User: The target is an alcohol dehydrogenase catalytic domain-containing protein from Bacillales.

Target sequence: MKALKLYGVEDLRYEDNEKPVIESANDVIVKVRATGICGSDTSRYKKMGPYIQGMPFGHEFSGVVDAIGSDVTHVNLGDKVTGCPAIPCYQCEYCLKGEYARCEKLFVIGSYEPGSFAEYVKLPAQNVL

Starting minibinder: DYDYFRPLFKKVANRFFGRSDGGFTPFVPVDYEEDESVGDKFIKLMRLLAKLQEKSEENGWSPKEFRKELKKLLKKNGFEDYLIQ

Modelled complex:
């Protein structure tokens, strides 16, 4: 798939990247149709550099559901969706209580996993709206 | 087509990022299959937005001033349709 990949400060490239695959029963893959660029993205580009060299970043998107895991029930293939980019682990004591903002492993897509500056993005079904 | 996705994007931005200023982030339509120029457009836009953000920080722009300058930038460079309203 095509992606915008950051290799260093001001070194943004439009290249092929590995397409995400369903790995968990609650995974959703979205074909990205629109993306947002916020101040944290421009800071990465201009000053901070990549979280992971050559990884697509970005965390604001909307698109069409391309694939769903076997446990996914609230969205279907072809649905027009967006996503909450803050990803809790869904398994710690705070997550099990529904207190996701307190998750000890909370991260934003595009930081430690591939983000939305790409043709496809993968995220948990619970984060798809 | 892209107008459908814009309200969904605003909903996420307002709910999870706490943005109440009407979304000054550009809404970038991406059609990797049909638009061979999408990569070049994205990289150009990222560069222009990064420069604008620097000017905003140096000059202490308000959100209104930033939005005004963003509109000018997008229009001047052929990205007027990327403005979130």
């Amino acid at each position: 798939m095509k992606a915008l990949k950051l290799y260093g400060v001001e070194d943004l490239r439009y290249e092929d990247n590995e397409k995400p695959v369903i790995e968990s029963a609650n995974d959703v893959i979205v074909k990205v149709r629109a993306t947002g660029i916020c101040g944290s993205d421009t800071s990465r580009y201009k000053k901070m550099g990549p979280y992971i060299q050559g990884m697509p970043f970005g965390h604001e998107f909307s698109g069409v559901v391309d694939a769903i895991g076997s446990d996914v029930t609230h969205v279907n293939l072809g649905d027009k969706v967006t996503g909450c980019p803050a990803i809790p682990c869904y398994q710690c004591e705070y997550c099990l209580k529904g207190e996701y903002a307190r998750c000890e492993k909370l991260f934003v897509i595009g930081s430690y996993e591939p983000g939305s500056f790409a043709e496809y993005v993968k995220l948990p079904a619970q984060n798809v709206l | 087509d892209y107008d459908y996705f814009r309200p969904l994007f605003k909903k996420v931005a307002n709910r999870f990022f706490g943005r109440s200023d009407g979304g000054f982030t550009p809404f970038v339509p991406v059609d990797y299959e049909e638009d061979e120029s999408v990569g070049d457009k994205f990289i150009k836009l990222m560069r222009l937005l990064a420069k604008l953000q620097e000017k905003s920080e140096e000059n202490g722009w308000s959100p209104k001033e930033f939005r005004k300058e963003l509109k000018k930038l997008l229009k001047k460079n052929g990205f007027e349709d990327y403005l979130i309203q």

Reply: All structures and binding changes here are computed, and none is confirmed by measurement.

User: Take Y4Q+V12Q+F17L. Binder Y4 touches target K80, V12 meets T82 and G83, and F17 meets H59, E60 and P85. Does this mutant lose affinity?

Reply: No, predicted affinity is preserved. Binder Q4 hydrogen-bonds to target K80 and Q12 to the backbone of H59, F61 and G83, while L17 loses H59. The new bonds may only repay the cost of shedding water. The parent sequence stays.

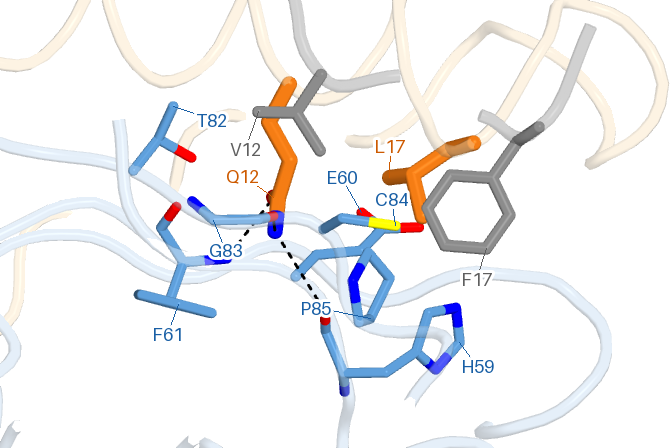
V12Q and F17L near target H59, E60, F61 and G83, with old side chains gray, new ones orange and target residues blue. Dashes in these pictures mark polar contacts in a single prediction; the discussion ignores those that don't recur across predictions.

User: In F5Q+F17R+V28L, binder F5 lies against target R33, S62 to V64 and K80, F17 against H59, E60 and P85, and V28 against T35 and I37. Is it worth synthesizing for tighter binding?

Reply: Probably not; predicted binding looks unchanged. Binder Q5 touches only target R33 and A34, R17 loses contact, and L28 keeps just its backbone bond to T35. Neither ring seems essential.

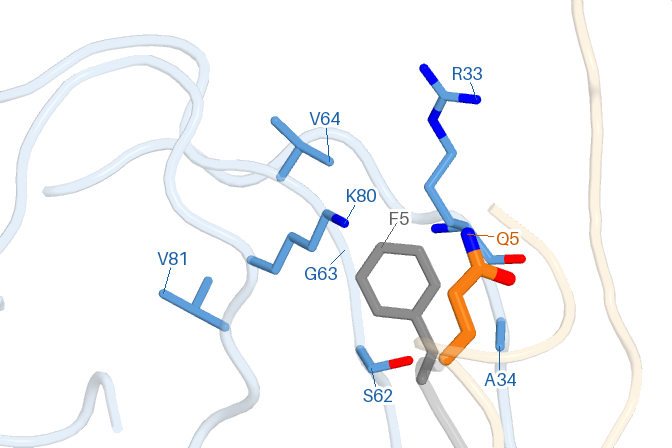
F5Q beside target R33, A34, S62 and K80.

User: Explain how F5Y+P26I+E54W changes binding. Binder F5 covers that same patch, P26 grazes target T35 to I37, and E54 touches K46.

Reply: It boosts predicted binding and becomes the parent sequence. Binder Y5 adds a hydrogen bond with target S62, W54 spans K46 and K47, and I26 bonds backbone to backbone with I37. Proline lacks the amide hydrogen for such pairing, a plausible reason, though no swap is isolated.

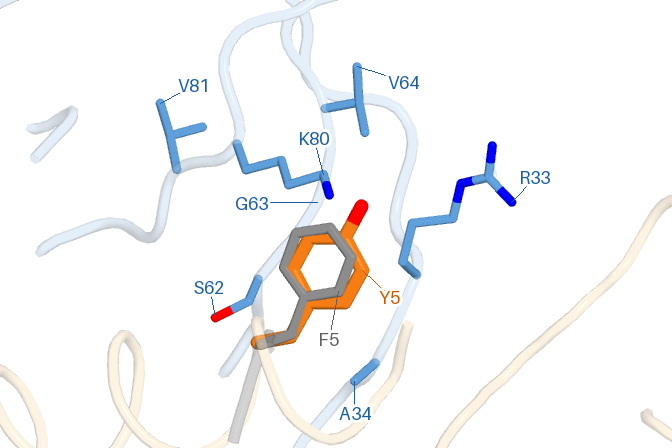
F5Y beside target R33, S62, G63 and K80.

User: In F24W+I26S+F42V, binder F24 touches target C38 and G39, I26 pairs with I37, and F42 covers L4, L12, I37 and F117. Does affinity fall?

Reply: Yes, the prediction is weaker. Binder W24 adds target T42 and S26 keeps the pairing, but V42 reaches only L4. Valine is probably too short for this hydrophobic patch.

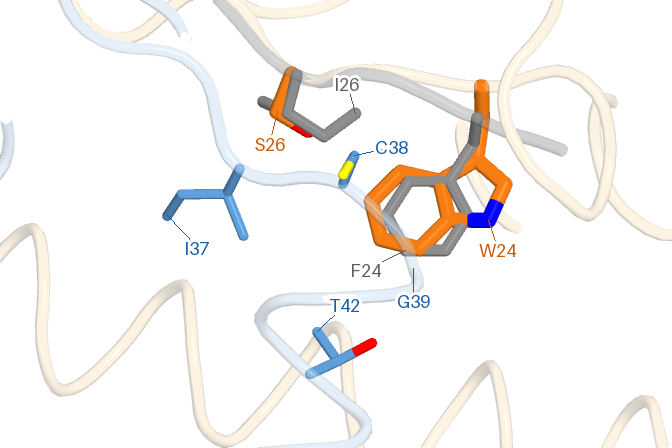
F24W and I26S near target I37, C38, G39 and T42.

User: Is F17H+F27G+I43L worth making? Binder F17 touches target H59, E60 and P85, F27 covers A34 to G36, F61 and S62, and I43 meets L4, L12 and R13.

Reply: Probably not; computed binding is about level. Binder H17 and G27 make only glancing contact, while L43 keeps target L4 and L12. The ring at 27 appears surprisingly dispensable.

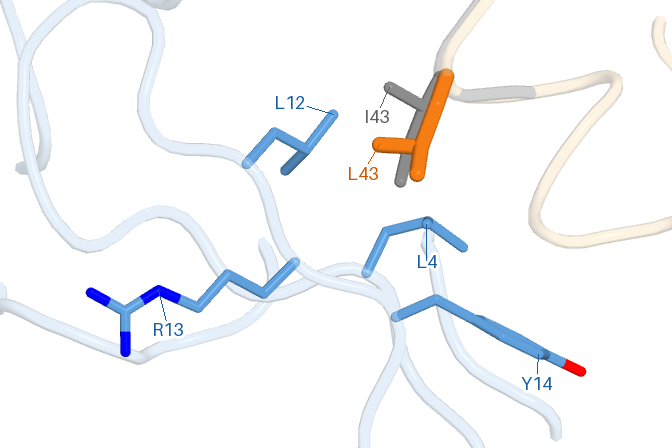
I43L beside target L4, L12 and R13.

User: What does Y5D+I26L+M46F do? Binder Y5 contacts the target around S62, I26 pairs with I37, and M46 sits among L12, I37, D41, T42, Y45, F57 and F117.

Reply: It leaves predicted binding as is. Binder D5 bonds to target S62, L26 stays paired, and F46 keeps all of methionine's neighbors, suggesting room for another large hydrophobic residue.

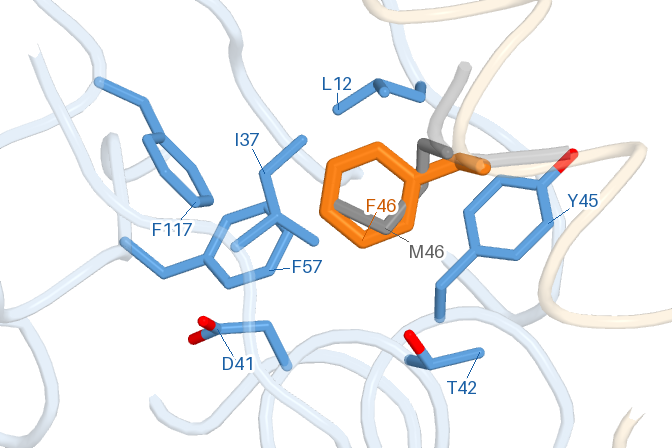
M46F among target L12, I37, Y45, F57 and F117.

User: In Y4F+L8Q+A50F, binder Y4 touches target K80, L8 meets K80 to T82, and A50 faces T42, Y45 and K46. Is affinity lost?

Reply: Yes, it is predicted to drop. Binder F4 keeps target K80, but Q8 retains only T82 and F50 loses Y45. Polarity at 8 or crowding at 50 could be responsible.

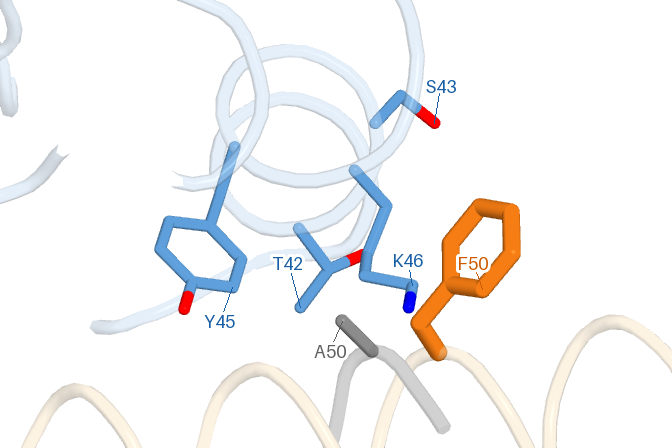
A50F beside target T42, Y45 and K46.

User: Would F27L+Y32L+L45Y be worth synthesizing? Binder F27 covers target A34 to G36, F61 and S62, and L45 touches I37. Binder Y32 meets target L4, Y14, A118 and E119, bonding to A118's backbone.

Reply: No, it is predicted to bind far worse. Binder L27 keeps target A34 and T35, but L32 and Y45 have no lasting contact. Since glycine was tolerated at 27, the other swaps are likelier causes.

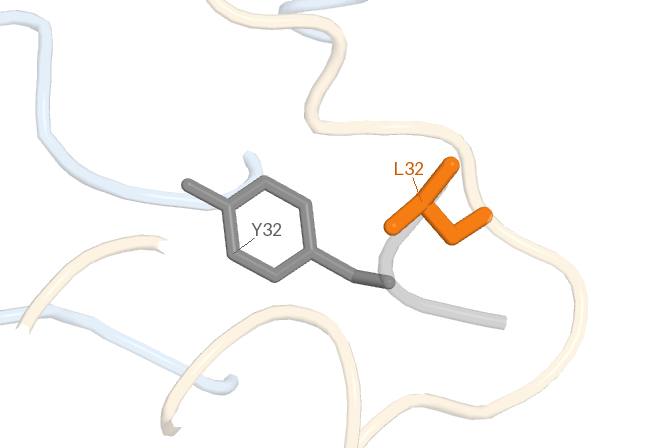
Y32L, with the old binder overlaid on the new pose and no target residue near enough to draw.

User: How does Y4F+V30D+E33L affect binding? Binder Y4 touches target K80, V30 lies along V32 to A34 with a backbone bond to R33, and E33 forms a salt bridge with K31.

Reply: It erodes predicted binding. Binder F4 keeps its contact and D30 gains a salt bridge to target R33 but loses nonpolar packing. Binder L33 takes over target Y14 and A118 from binder Y32, and displacing that tyrosine may outweigh the gains.

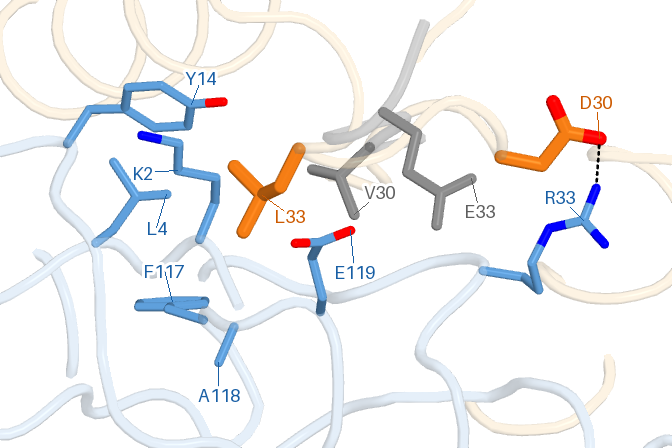
E33L and V30D near target Y14, R33 and A118, with the old binder overlaid on the new pose.

User: Does L8H+M46E+R47M lose affinity? Binder L8 touches target K80 to T82, M46 fills the pocket around I37 and F117, and R47 touches Y45.

Reply: Yes, modelled affinity falls. Binder H8 only brushes target T82, M47 keeps Y45, and E46 bonds to T42 but leaves I37, F57 and F117. A charge probably suits that oily pocket poorly.

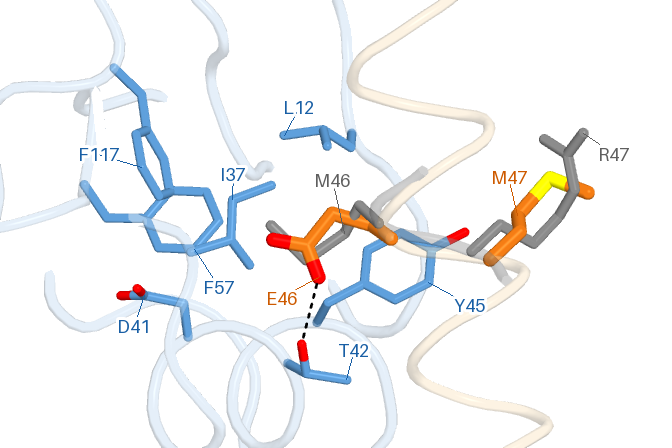
M46E and R47M near target L12, T42, Y45 and F117.

User: Is F17S+F42M+A50S worth making? Binder F17 meets target H59, E60 and P85, F42 covers L4, L12, I37 and F117, and A50 faces T42, Y45 and K46.

Reply: Probably not; predicted binding holds steady. Binder S17 hardly makes contact, M42 trades target L12 for T35, and S50 keeps alanine's neighbors. A long side chain at 42 and a small one at 50 seem adequate here.

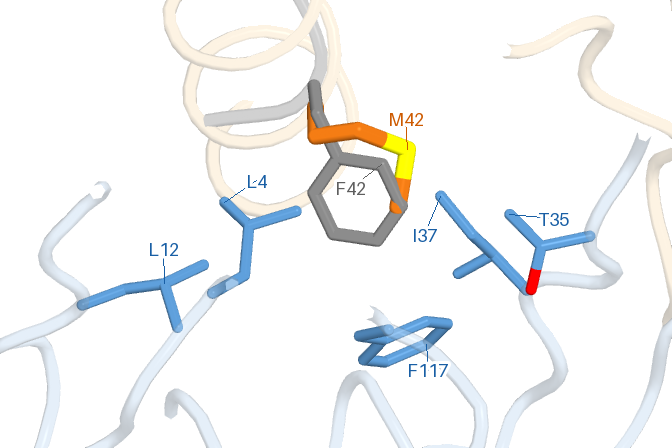
F42M among target L4, L12, T35, I37 and F117.

User: Explain the effect of D1N+Y4I+Y32N. Binder D1 forms a salt bridge with target K80, Y4 also touches K80, and Y32 rests on L4, Y14, A118 and E119.

Reply: It weakens computed binding. Binder N1 and I4 release target K80, and N32 just skims K31, R33 and E119. Either loss could matter.

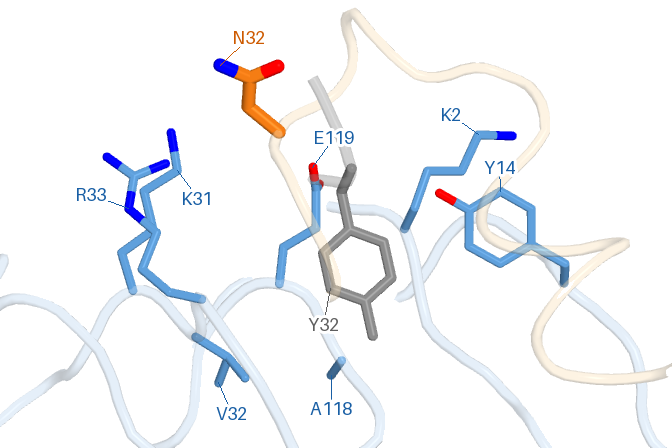
Y32N near target Y14, K31, R33 and E119.

User: In Y2W+V30Q+I43W, binder Y2 touches target A34, V30 lies along V32 to A34, and I43 meets L4, L12 and R13. Does affinity drop?

Reply: Yes, sharply, in the prediction. Binder W2 loses contact, Q30 adds target T35, and W43 holds only L12, bonding to its backbone. Tryptophan may be too bulky where leucine fitted, and position 30 may prefer a nonpolar residue.

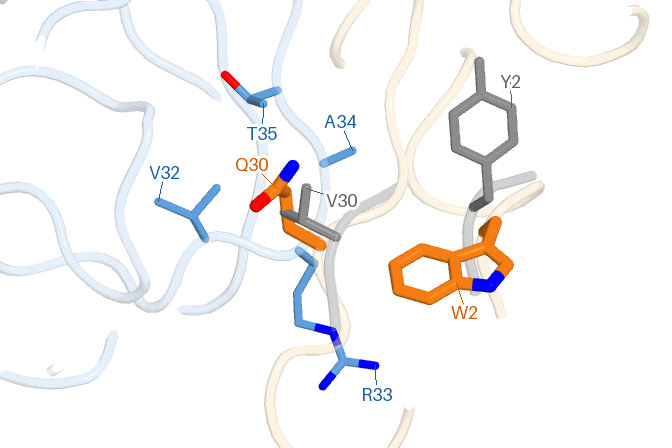
V30Q and Y2W near target V32, R33, A34 and T35.

User: Should I synthesize V12I+I26V+Y32T? Binder V12 touches target T82, I26 pairs with I37, and Y32 rests on L4, Y14, A118 and E119.

Reply: No, it is expected to bind worse. Binder I12 adds target L129 and V26 stays paired, but T32 only grazes Y14 and E119. Like leucine and asparagine, threonine apparently cannot replace the ring's broad face.

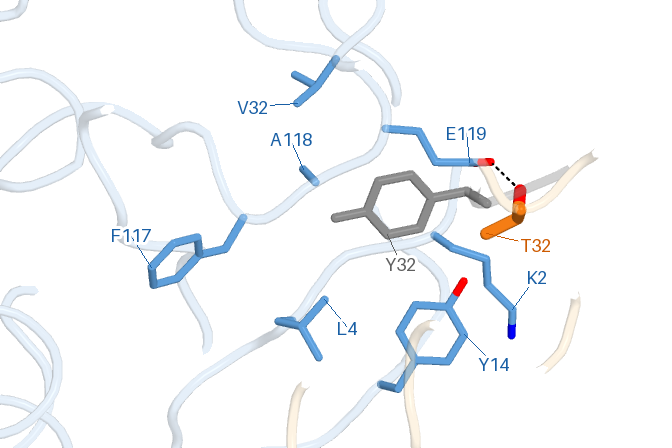
Y32T near target L4, Y14, A118 and E119.

User: What about K10R+V28I+E65K? Binder K10 and E65 make no stable target contact, and V28 bonds to the backbone of target T35.

Reply: It improves predicted binding and becomes the parent sequence. Binder I28 and F42 now both pack against target T35, while R10 and K65 stay off the interface. Snugger packing may help, but so might the more positive charge.

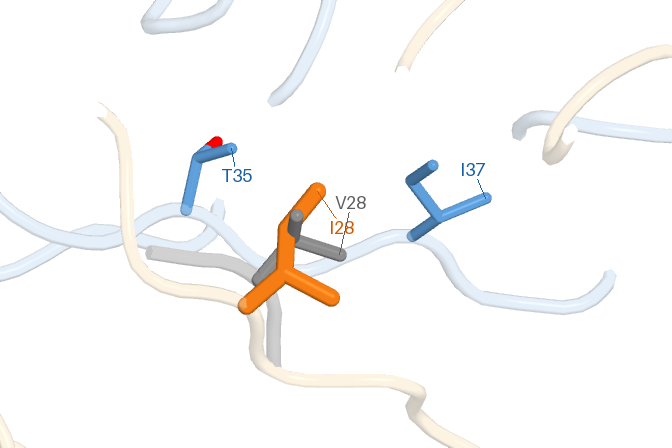
V28I beside target T35 and I37.

User: Does V12Q+E34L+F42M lose affinity? Binder V12 touches target T82, E34 has no firm partner, and F42 covers L4, L12, T35, I37 and F117.

Reply: Yes, the predicted loss is large. Binder Q12 keeps target T82, L34 gains nothing, and M42 loses L12. V12Q and F42M each appeared in neutral mutants, so the contacts do not explain a drop this big.

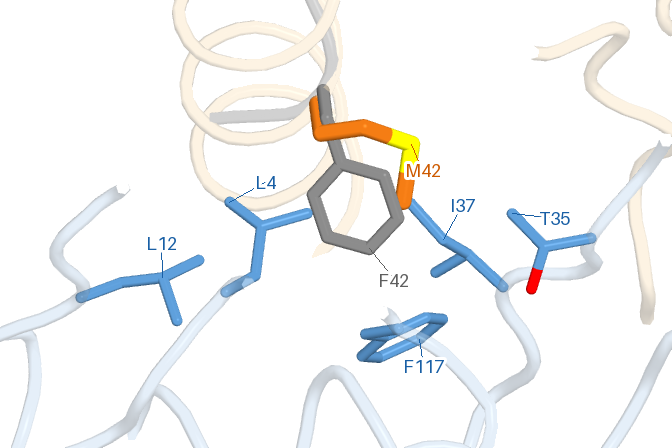
F42M among target L4, L12, T35, I37 and F117.

User: Is F9L+V12Q+F42M worth making? Binder F9 touches target E60, V12 touches T82, and F42 covers the patch from L4 to F117 again.

Reply: No, it is predicted to bind worse. Binder L9 adds target T35 and F61 and Q12 regains its hydrogen bonds, but M42 loses L12 and binder F27 loses much of its packing. V12Q and F42M may combine poorly on this parent sequence.

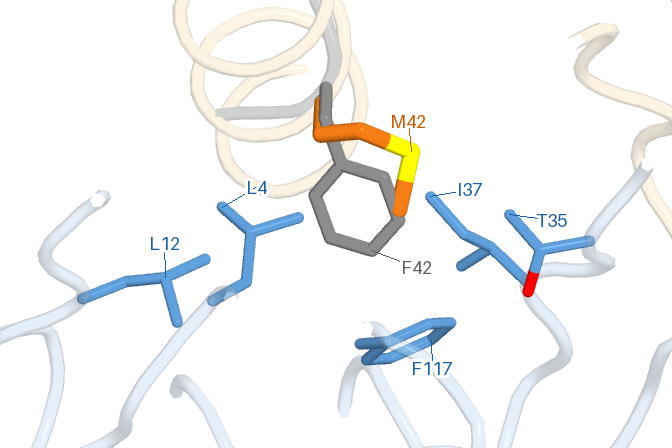
F42M beside target L4, L12, I37 and F117.

User: Which design is best overall, and what does this target want?

Reply: The best carries F5Y+P26I+E54W and K10R+V28I+E65K, and is predicted to bind far better than the start: DYDYYRPLFRKVANRFFGRSDGGFTIFIPVDYEEDESVGDKFIKLMRLLAKLQWKSEENGWSPKKFRKELKKLLKKNGFEDYLIQ

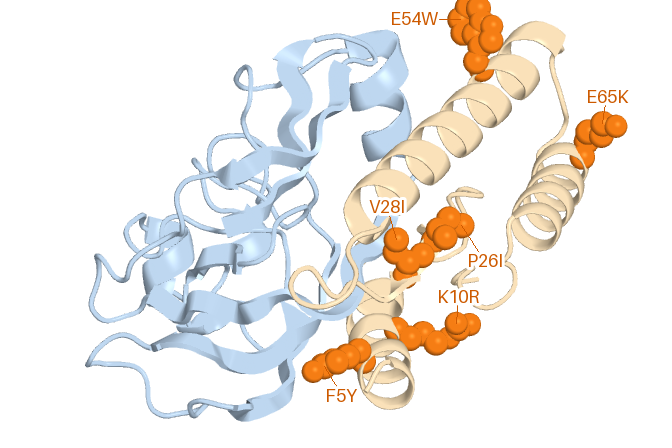
The final complex, with the target pale blue, the binder pale orange and changed side chains as orange spheres.

The predictions favor a binder strand whose positions 26, 28 and 30 pair with the backbone of target I37, T35 and R33, with isoleucine or leucine at 26, isoleucine at 28 and valine at 30. They favor binder Y32 against target Y14 and A118, and leucine at 8 against V81 and T82. On the second helix, they favor phenylalanine at 42, isoleucine or leucine at 43, and methionine or phenylalanine at 46 over the target's hydrophobic patch around L12, with a small residue at 50. Binder positions 5, 17 and 27 look tolerant.

Because swaps came in groups, these preferences are inferences. The predictions argue against replacing binder Y32, polar residues at 8 or 30, a charge at 46, a short side chain at 42, and bulky rings at 43 or 50.